# Reshaping a nanobody against a Streptomyces transcriptional regulator

The surface this nanobody covers is a stretch of beta strands, the adjoining loops and one face of a helix, with both greasy and charged side chains on show. It belongs to a transcriptional regulator from Streptomyces sioyaensis, or possibly one domain of it.

The target: MTAYRVTARHAAKWWALEVPDLPGVFSQAKRLDKAEEAAREAIAVMLDVETEDVEVEIEPVLPSSRMHVG

The starting nanobody: EVQLVESGGGLVQPGGSLRLSCAASGSIFNVVLMAWYRQAPGKGRELVAGIRGGSSINYADSVKGRFTISRDNAKNTLYLQMNSLRPEDTAVYYCAFLMRDEDRGISRYYWGQGTLVTVSS

Structure prediction before any mutation:
Amino acid sequence: MTAYRVTARHAAKWWALEVPDLPGVFSQAKRLDKAEEAAREAIAVMLDVETEDVEVEIEPVLPSSRMHVG
Amino acid sequence: EVQLVESGGGLVQPGGSLRLSCAASGSIFNVVLMAWYRQAPGKGRELVAGIRGGSSINYADSVKGRFTISRDNAKNTLYLQMNSLRPEDTAVYYCAFLMRDEDRGISRYYWGQGTLVTVSS
């Protein structure tokens, strides 16, 4: 059983969640510690399975970093 | 409480058209996504078309150019105009709203009951 990768991008005070291997599955969480719950519920609905049967790995995506010149 | 009711499905010949409607009622607020999903027998649900942020429209590649999503803000109604229908479009079509629940700190999908679209000669 393989965990689904879930990308998390912060925008407008919420983390937007997307599932690369399941296009069209979206969710949002206000905090990263809520992201697993939100993603599991969305995936379970799309696959018509129980939430307990869904495993996810949350991958925060950071904005592009700038080079430090000093 | 939120209720979504789809209508407009039916049997149509290949090349035909249908217009689906989704009437939303109840406490509609903090909507992040309004979308149509579809589910063919033995498969999971797939995104067909969605409106994000109130104005950003996305389509699945398989329907681009043939389907048009729209909404009527005054009536809380979401539409899907389906043209040039093909047998592979046969599925139960679901209306979905993704809404933020500020108290729980997560977003949740709300779904209609589905409306069957059959494309067959």

All structures here are modelled, and every effect on binding comes from computation rather than experiment. Numbering runs sequentially along each chain, not by an antibody scheme. Each mutant is built on the best design so far, called the baseline, and compared with it.

## 1. R52W

When R52W is introduced into the starting nanobody, predicted binding improves. Arg52 in CDR2 forms a salt bridge with the target's Glu18, which tryptophan trades for contact with the target's Phe26. Covering that aromatic ring seems to be worth more than the ion pair. This mutant becomes the baseline.

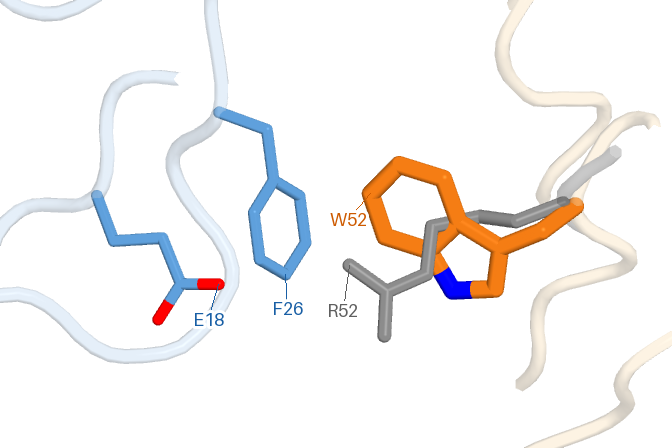
R52W beside the target's Glu18 and Phe26, with the old side chain gray, the new one orange and target residues blue. Throughout, dashed lines are the polar contacts of just the one model drawn; a bond that most other predictions lack is treated as absent in the text.

## 2. M34K/S107A

M34K/S107A yields a tighter binder in the model. Position 34 in CDR1 has no lasting target contact as either residue. In CDR3, Ala107 gives up serine's hydroxyl but still lies against the target's Gln28, and its backbone hydrogen-bonds to both Ser27 and Gln28. Elsewhere, the binder's Arg45 gains a backbone hydrogen bond with the target's Met46, and its Tyr109 settles against Phe26.

The hydroxyl looks dispensable, though neither substitution can be credited alone. Both join the baseline.

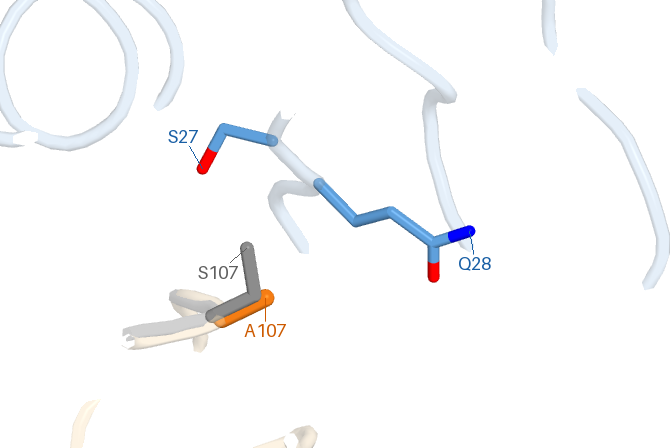
S107A next to the target's Ser27 and Gln28.

## 3. R100E/I106Y

In terms of predicted binding, R100E/I106Y is a large step backward. Arg100 in CDR3 rests on the target's Trp14 and hydrogen-bonds to Gln28. Glutamate stays on Trp14 and hydrogen-bonds to it, but lets go of Gln28.

Ile106 touches the target helix at Glu37 and Ala38, while tyrosine also reaches Ala29 and Glu41 and hydrogen-bonds to both glutamates. Meanwhile, the binder's Arg104 loses its salt bridge to Glu37, so the new contacts may come at the expense of established ones.

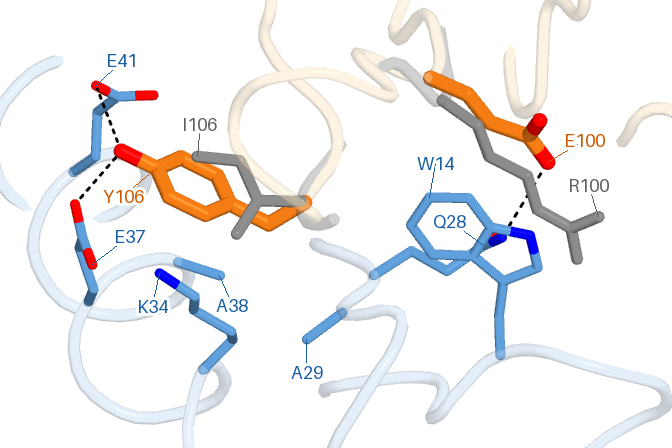
R100E and I106Y among target residues including Trp14, Gln28, Glu37 and Glu41.

## 4. R100N/E102Q

With R100N/E102Q in the baseline, computed binding declines. Asn100 preserves the contacts with the target's Trp14 and Gln28. Glu102, also in CDR3, has a salt bridge to the target's Lys30, whereas neutral glutamine only grazes Lys30 and Trp14. The lost ion pair is a plausible cost, but so is the lost arginine.

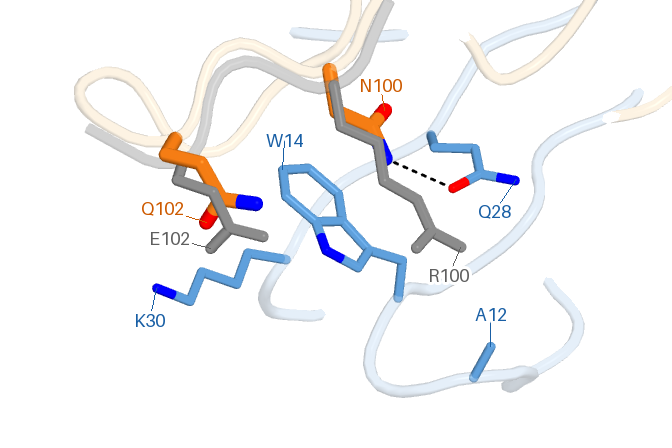
R100N and E102Q near the target's Trp14, Gln28 and Lys30.

## 5. S56E

S56E gives a binder predicted to be about equivalent to the baseline. Neither serine nor glutamate at this CDR2 position engages the target steadily, so the added charge presumably has little to act on. The baseline keeps Ser56.

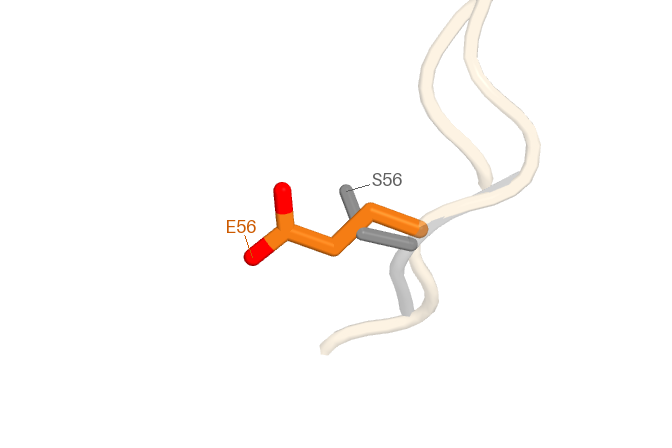
S56E, with no target residue close enough to be drawn.

## 6. G105D

For modelled binding, G105D is neither a gain nor a loss. Gly105 in CDR3 makes a backbone-to-backbone hydrogen bond with the target's Lys30. Aspartate retains it and adds contact with Lys30 and Lys34, but forms no salt bridge despite the opposite charges. The backbone bond may be what counts here, and glycine stays.

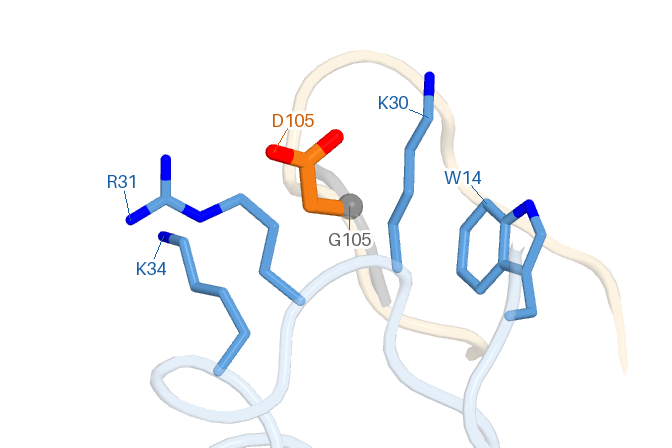
G105D near the target's Trp14, Lys30, Arg31 and Lys34.

## 7. R100S

When R100S goes in, predicted binding falls sharply. Serine still touches the target's Trp14 and hydrogen-bonds to Gln28, and the binder's Arg104 and Ile106 even pick up contacts with the target's Lys34. The contacts alone do not explain the drop. One possibility is that arginine's long chain and flat, charged tip cover the tryptophan ring in a way serine cannot.

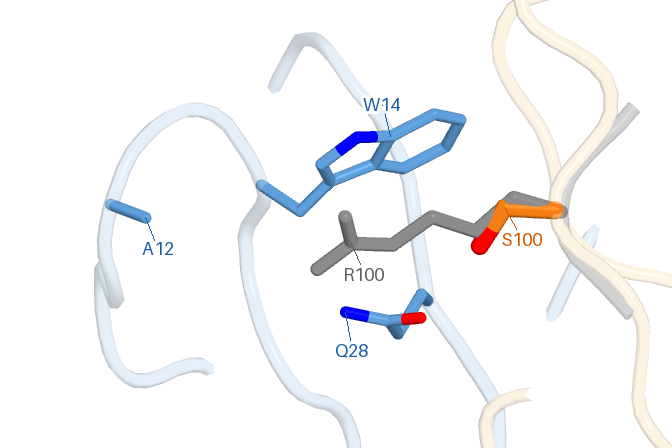
R100S beside the target's Ala12, Trp14 and Gln28.

## 8. L33V/R100K

L33V/R100K is expected to make a much looser binder. Leu33 in CDR1 reaches the target's Phe26, and the shorter valine does not. Lys100 keeps the positive charge and the Trp14 contact but lacks the hydrogen bond to Gln28. The binder's Arg45 also stops resting against Met46. Either substitution could be responsible, but keeping a charge at 100 does not save this pair.

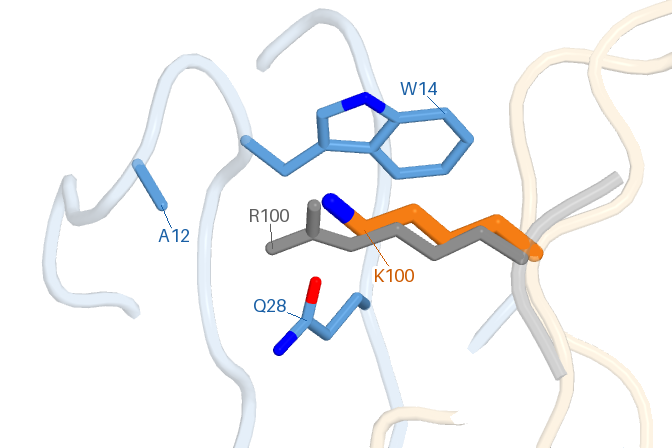
R100K beside the target's Ala12, Trp14 and Gln28.

## 9. W52I

By prediction, W52I leaves binding about level with the baseline. Isoleucine lies against the target's Phe26 as tryptophan does, which suggests that position 52 needs a hydrophobic side chain but not necessarily a ring. The binder's Ala107 loses its hydrogen bond to Ser27 at no evident cost. Trp52 stays.

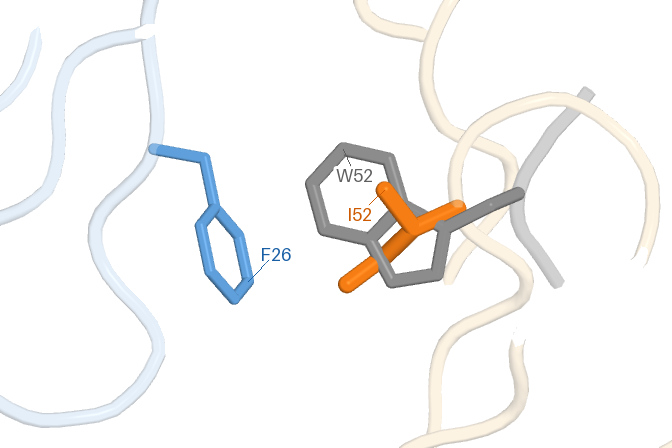
W52I against the target's Phe26.

## 10. V32D/W52I

Once V32D/W52I is introduced, modelled binding weakens greatly. Ile52 again touches the target's Phe26, and since W52I alone is neutral, suspicion falls on V32D.

Val32 in CDR1 sits against the target's Gln28. Aspartate adds a hydrogen bond to that residue, while the binder's Arg100 loses its own, and the Arg45 side-chain contact with Met46 and the Ala107 bond to Ser27 also go. A carboxylate here may disturb the arrangement around Gln28.

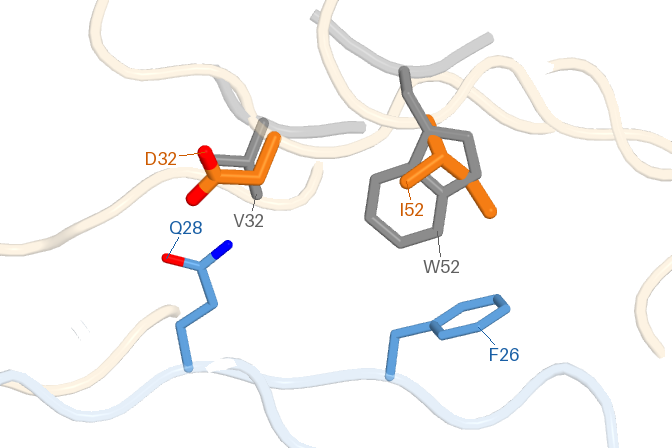
V32D and W52I with the target's Phe26 and Gln28.

## 11. N58F/R104T

N58F/R104T produces a looser binder in the calculation. In CDR2, Asn58 only brushes the target's Phe26, and phenylalanine makes fuller contact. In CDR3, threonine gives up Arg104's salt bridge to the target's Glu37 and just skims Lys34. Losing the ion pair may outweigh any benefit from the ring, though the two are not tested separately.

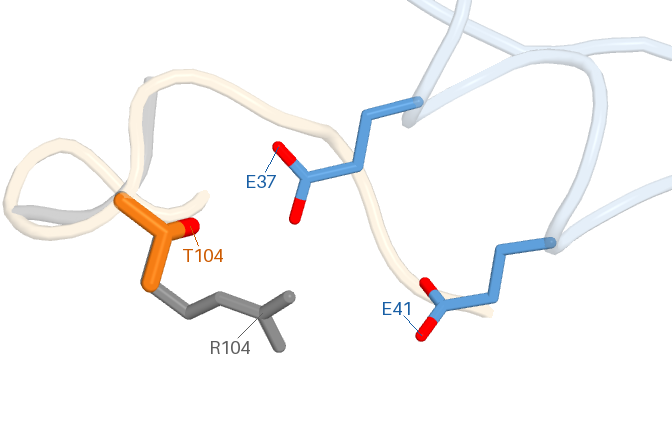
R104T near the target's Glu37 and Glu41.

## 12. V32N/Y109F

For predicted binding, V32N/Y109F is a major setback. Asn32 still touches the target's Gln28, as valine does. Tyr109 in CDR3 hydrogen-bonds to the backbone of the target's Phe26 and nestles against Phe26, Ala42 and Met46. Phenylalanine, lacking the hydroxyl, keeps only Met46. The hydroxyl may hold the ring in place, but a polar residue at 32 could also contribute.

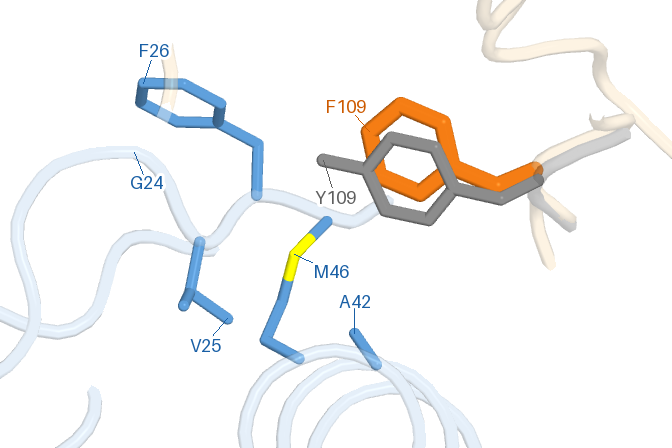
Y109F among target residues including Phe26, Ala42 and Met46.

## 13. R100E

With R100E alone, computed binding drops steeply. Glutamate again touches and hydrogen-bonds to the target's Trp14 while losing the bond arginine makes to Gln28. This substitution is enough to account for the large loss in mutant 3, leaving the effect of I106Y unknown. Arginine's combination of reach, charge and hydrogen bonding appears hard to replace.

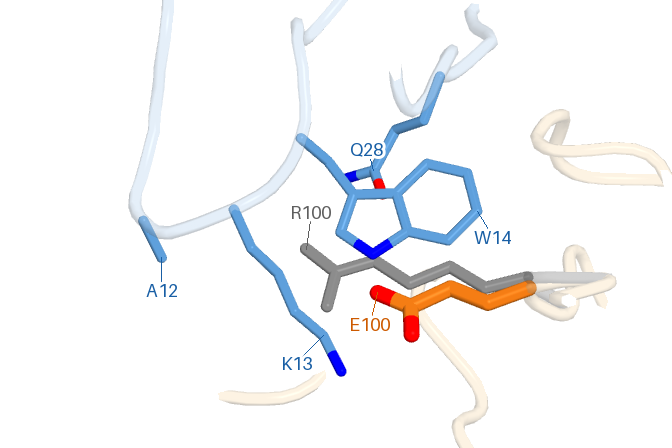
R100E near the target's Ala12, Lys13, Trp14 and Gln28.

## 14. V32I

V32I yields a binder on a par with the baseline in the model. Isoleucine leans on the target's Gln28 just as valine does. Since both mutants with a polar residue here fare poorly, a nonpolar side chain seems the safer choice. Val32 stays.

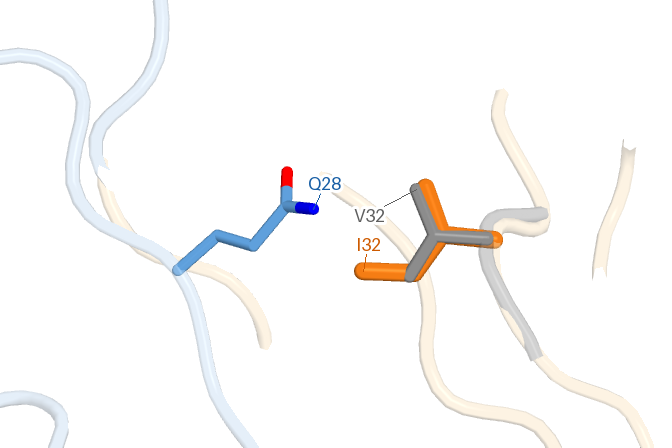
V32I against the target's Gln28.

## 15. E102Y/R108D

In predicted binding, E102Y/R108D falls far behind the baseline. These CDR3 positions normally form salt bridges, Glu102 with the target's Lys30 and Arg108 with its Glu41. The model cannot place this mutant on the target reliably, so its contacts are unknown. Removing one charge and reversing the other plausibly spoils the electrostatic match.

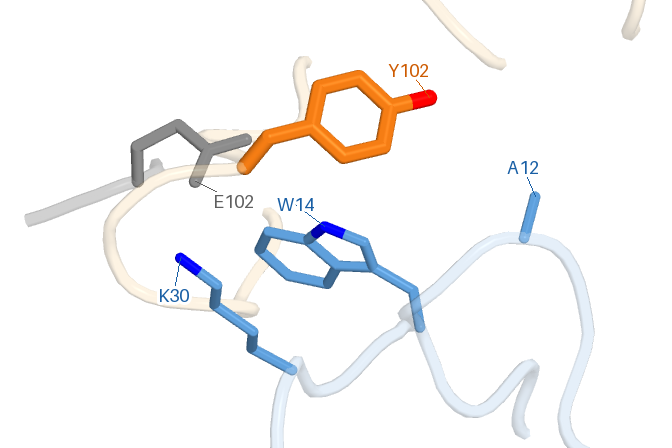
E102Y near the target's Ala12, Trp14 and Lys30, with the mutant laid onto the baseline's pose.

## 16. I28T/N58I

When I28T/N58I is introduced, predicted binding improves. Position 28 in the binder's CDR1 has no stable target contact before or after, and Ile58 only brushes the target's Phe26, much as asparagine does. The contacts do not explain the gain or show which substitution provides it. Both are carried forward.

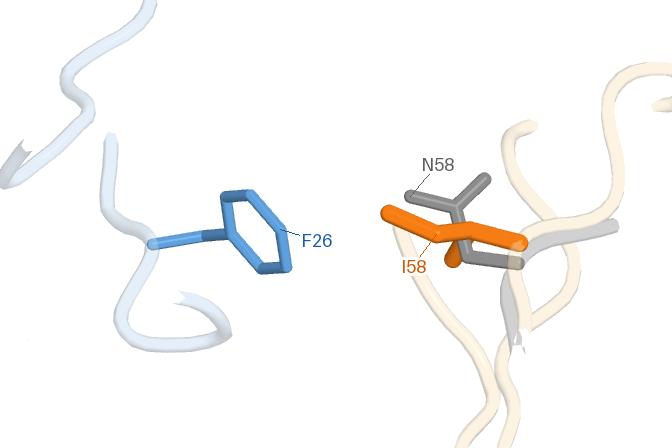
N58I near the target's Phe26.

## The resulting design

The best design overall carries I28T/M34K/R52W/N58I/S107A. It is predicted to bind far better than the starting nanobody, and its interface is modelled with confidence.

Its sequence: EVQLVESGGGLVQPGGSLRLSCAASGSTFNVVLKAWYRQAPGKGRELVAGIWGGSSIIYADSVKGRFTISRDNAKNTLYLQMNSLRPEDTAVYYCAFLMRDEDRGIARYYWGQGTLVTVSS

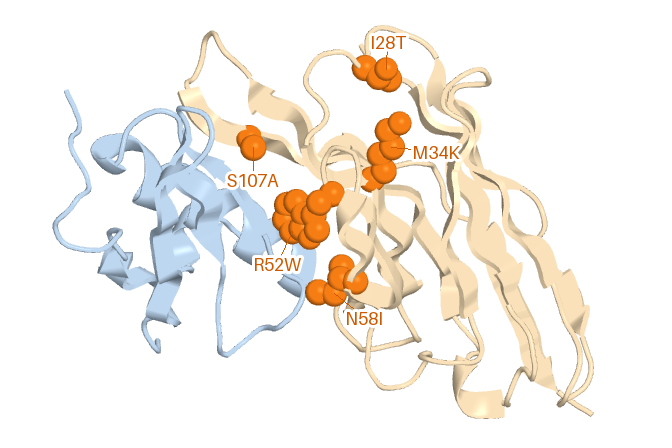
The final complex, with the target pale blue, the binder pale orange and the side chains that differ from the start as orange spheres.

## What this target wants

The predictions favor hydrophobic cover for the target's Phe26, supplied by the binder's Leu33, Leu47, Leu98, Tyr109 and either tryptophan or isoleucine at 52. Tyr109 also hydrogen-bonds to the target backbone. Framework residues Tyr37, Arg45 and Trp111 gather around the target's Met46, though they are never varied.

In CDR3, the predictions most clearly favor arginine at 100, spanning the target's Trp14 and Gln28. They also favor keeping the charges matched, with the binder's Glu102 opposite Lys30 and its Arg104 and Arg108 opposite Glu37 and Glu41. Positions 105 and 107 bond through their backbones, and small side chains suffice there.

The changes to avoid are replacing Arg100 and, on the evidence of paired substitutions, making position 32 polar, shortening Leu33, removing the Tyr109 hydroxyl or breaking the CDR3 salt bridges. Extra contacts alone are no promise of better predicted binding.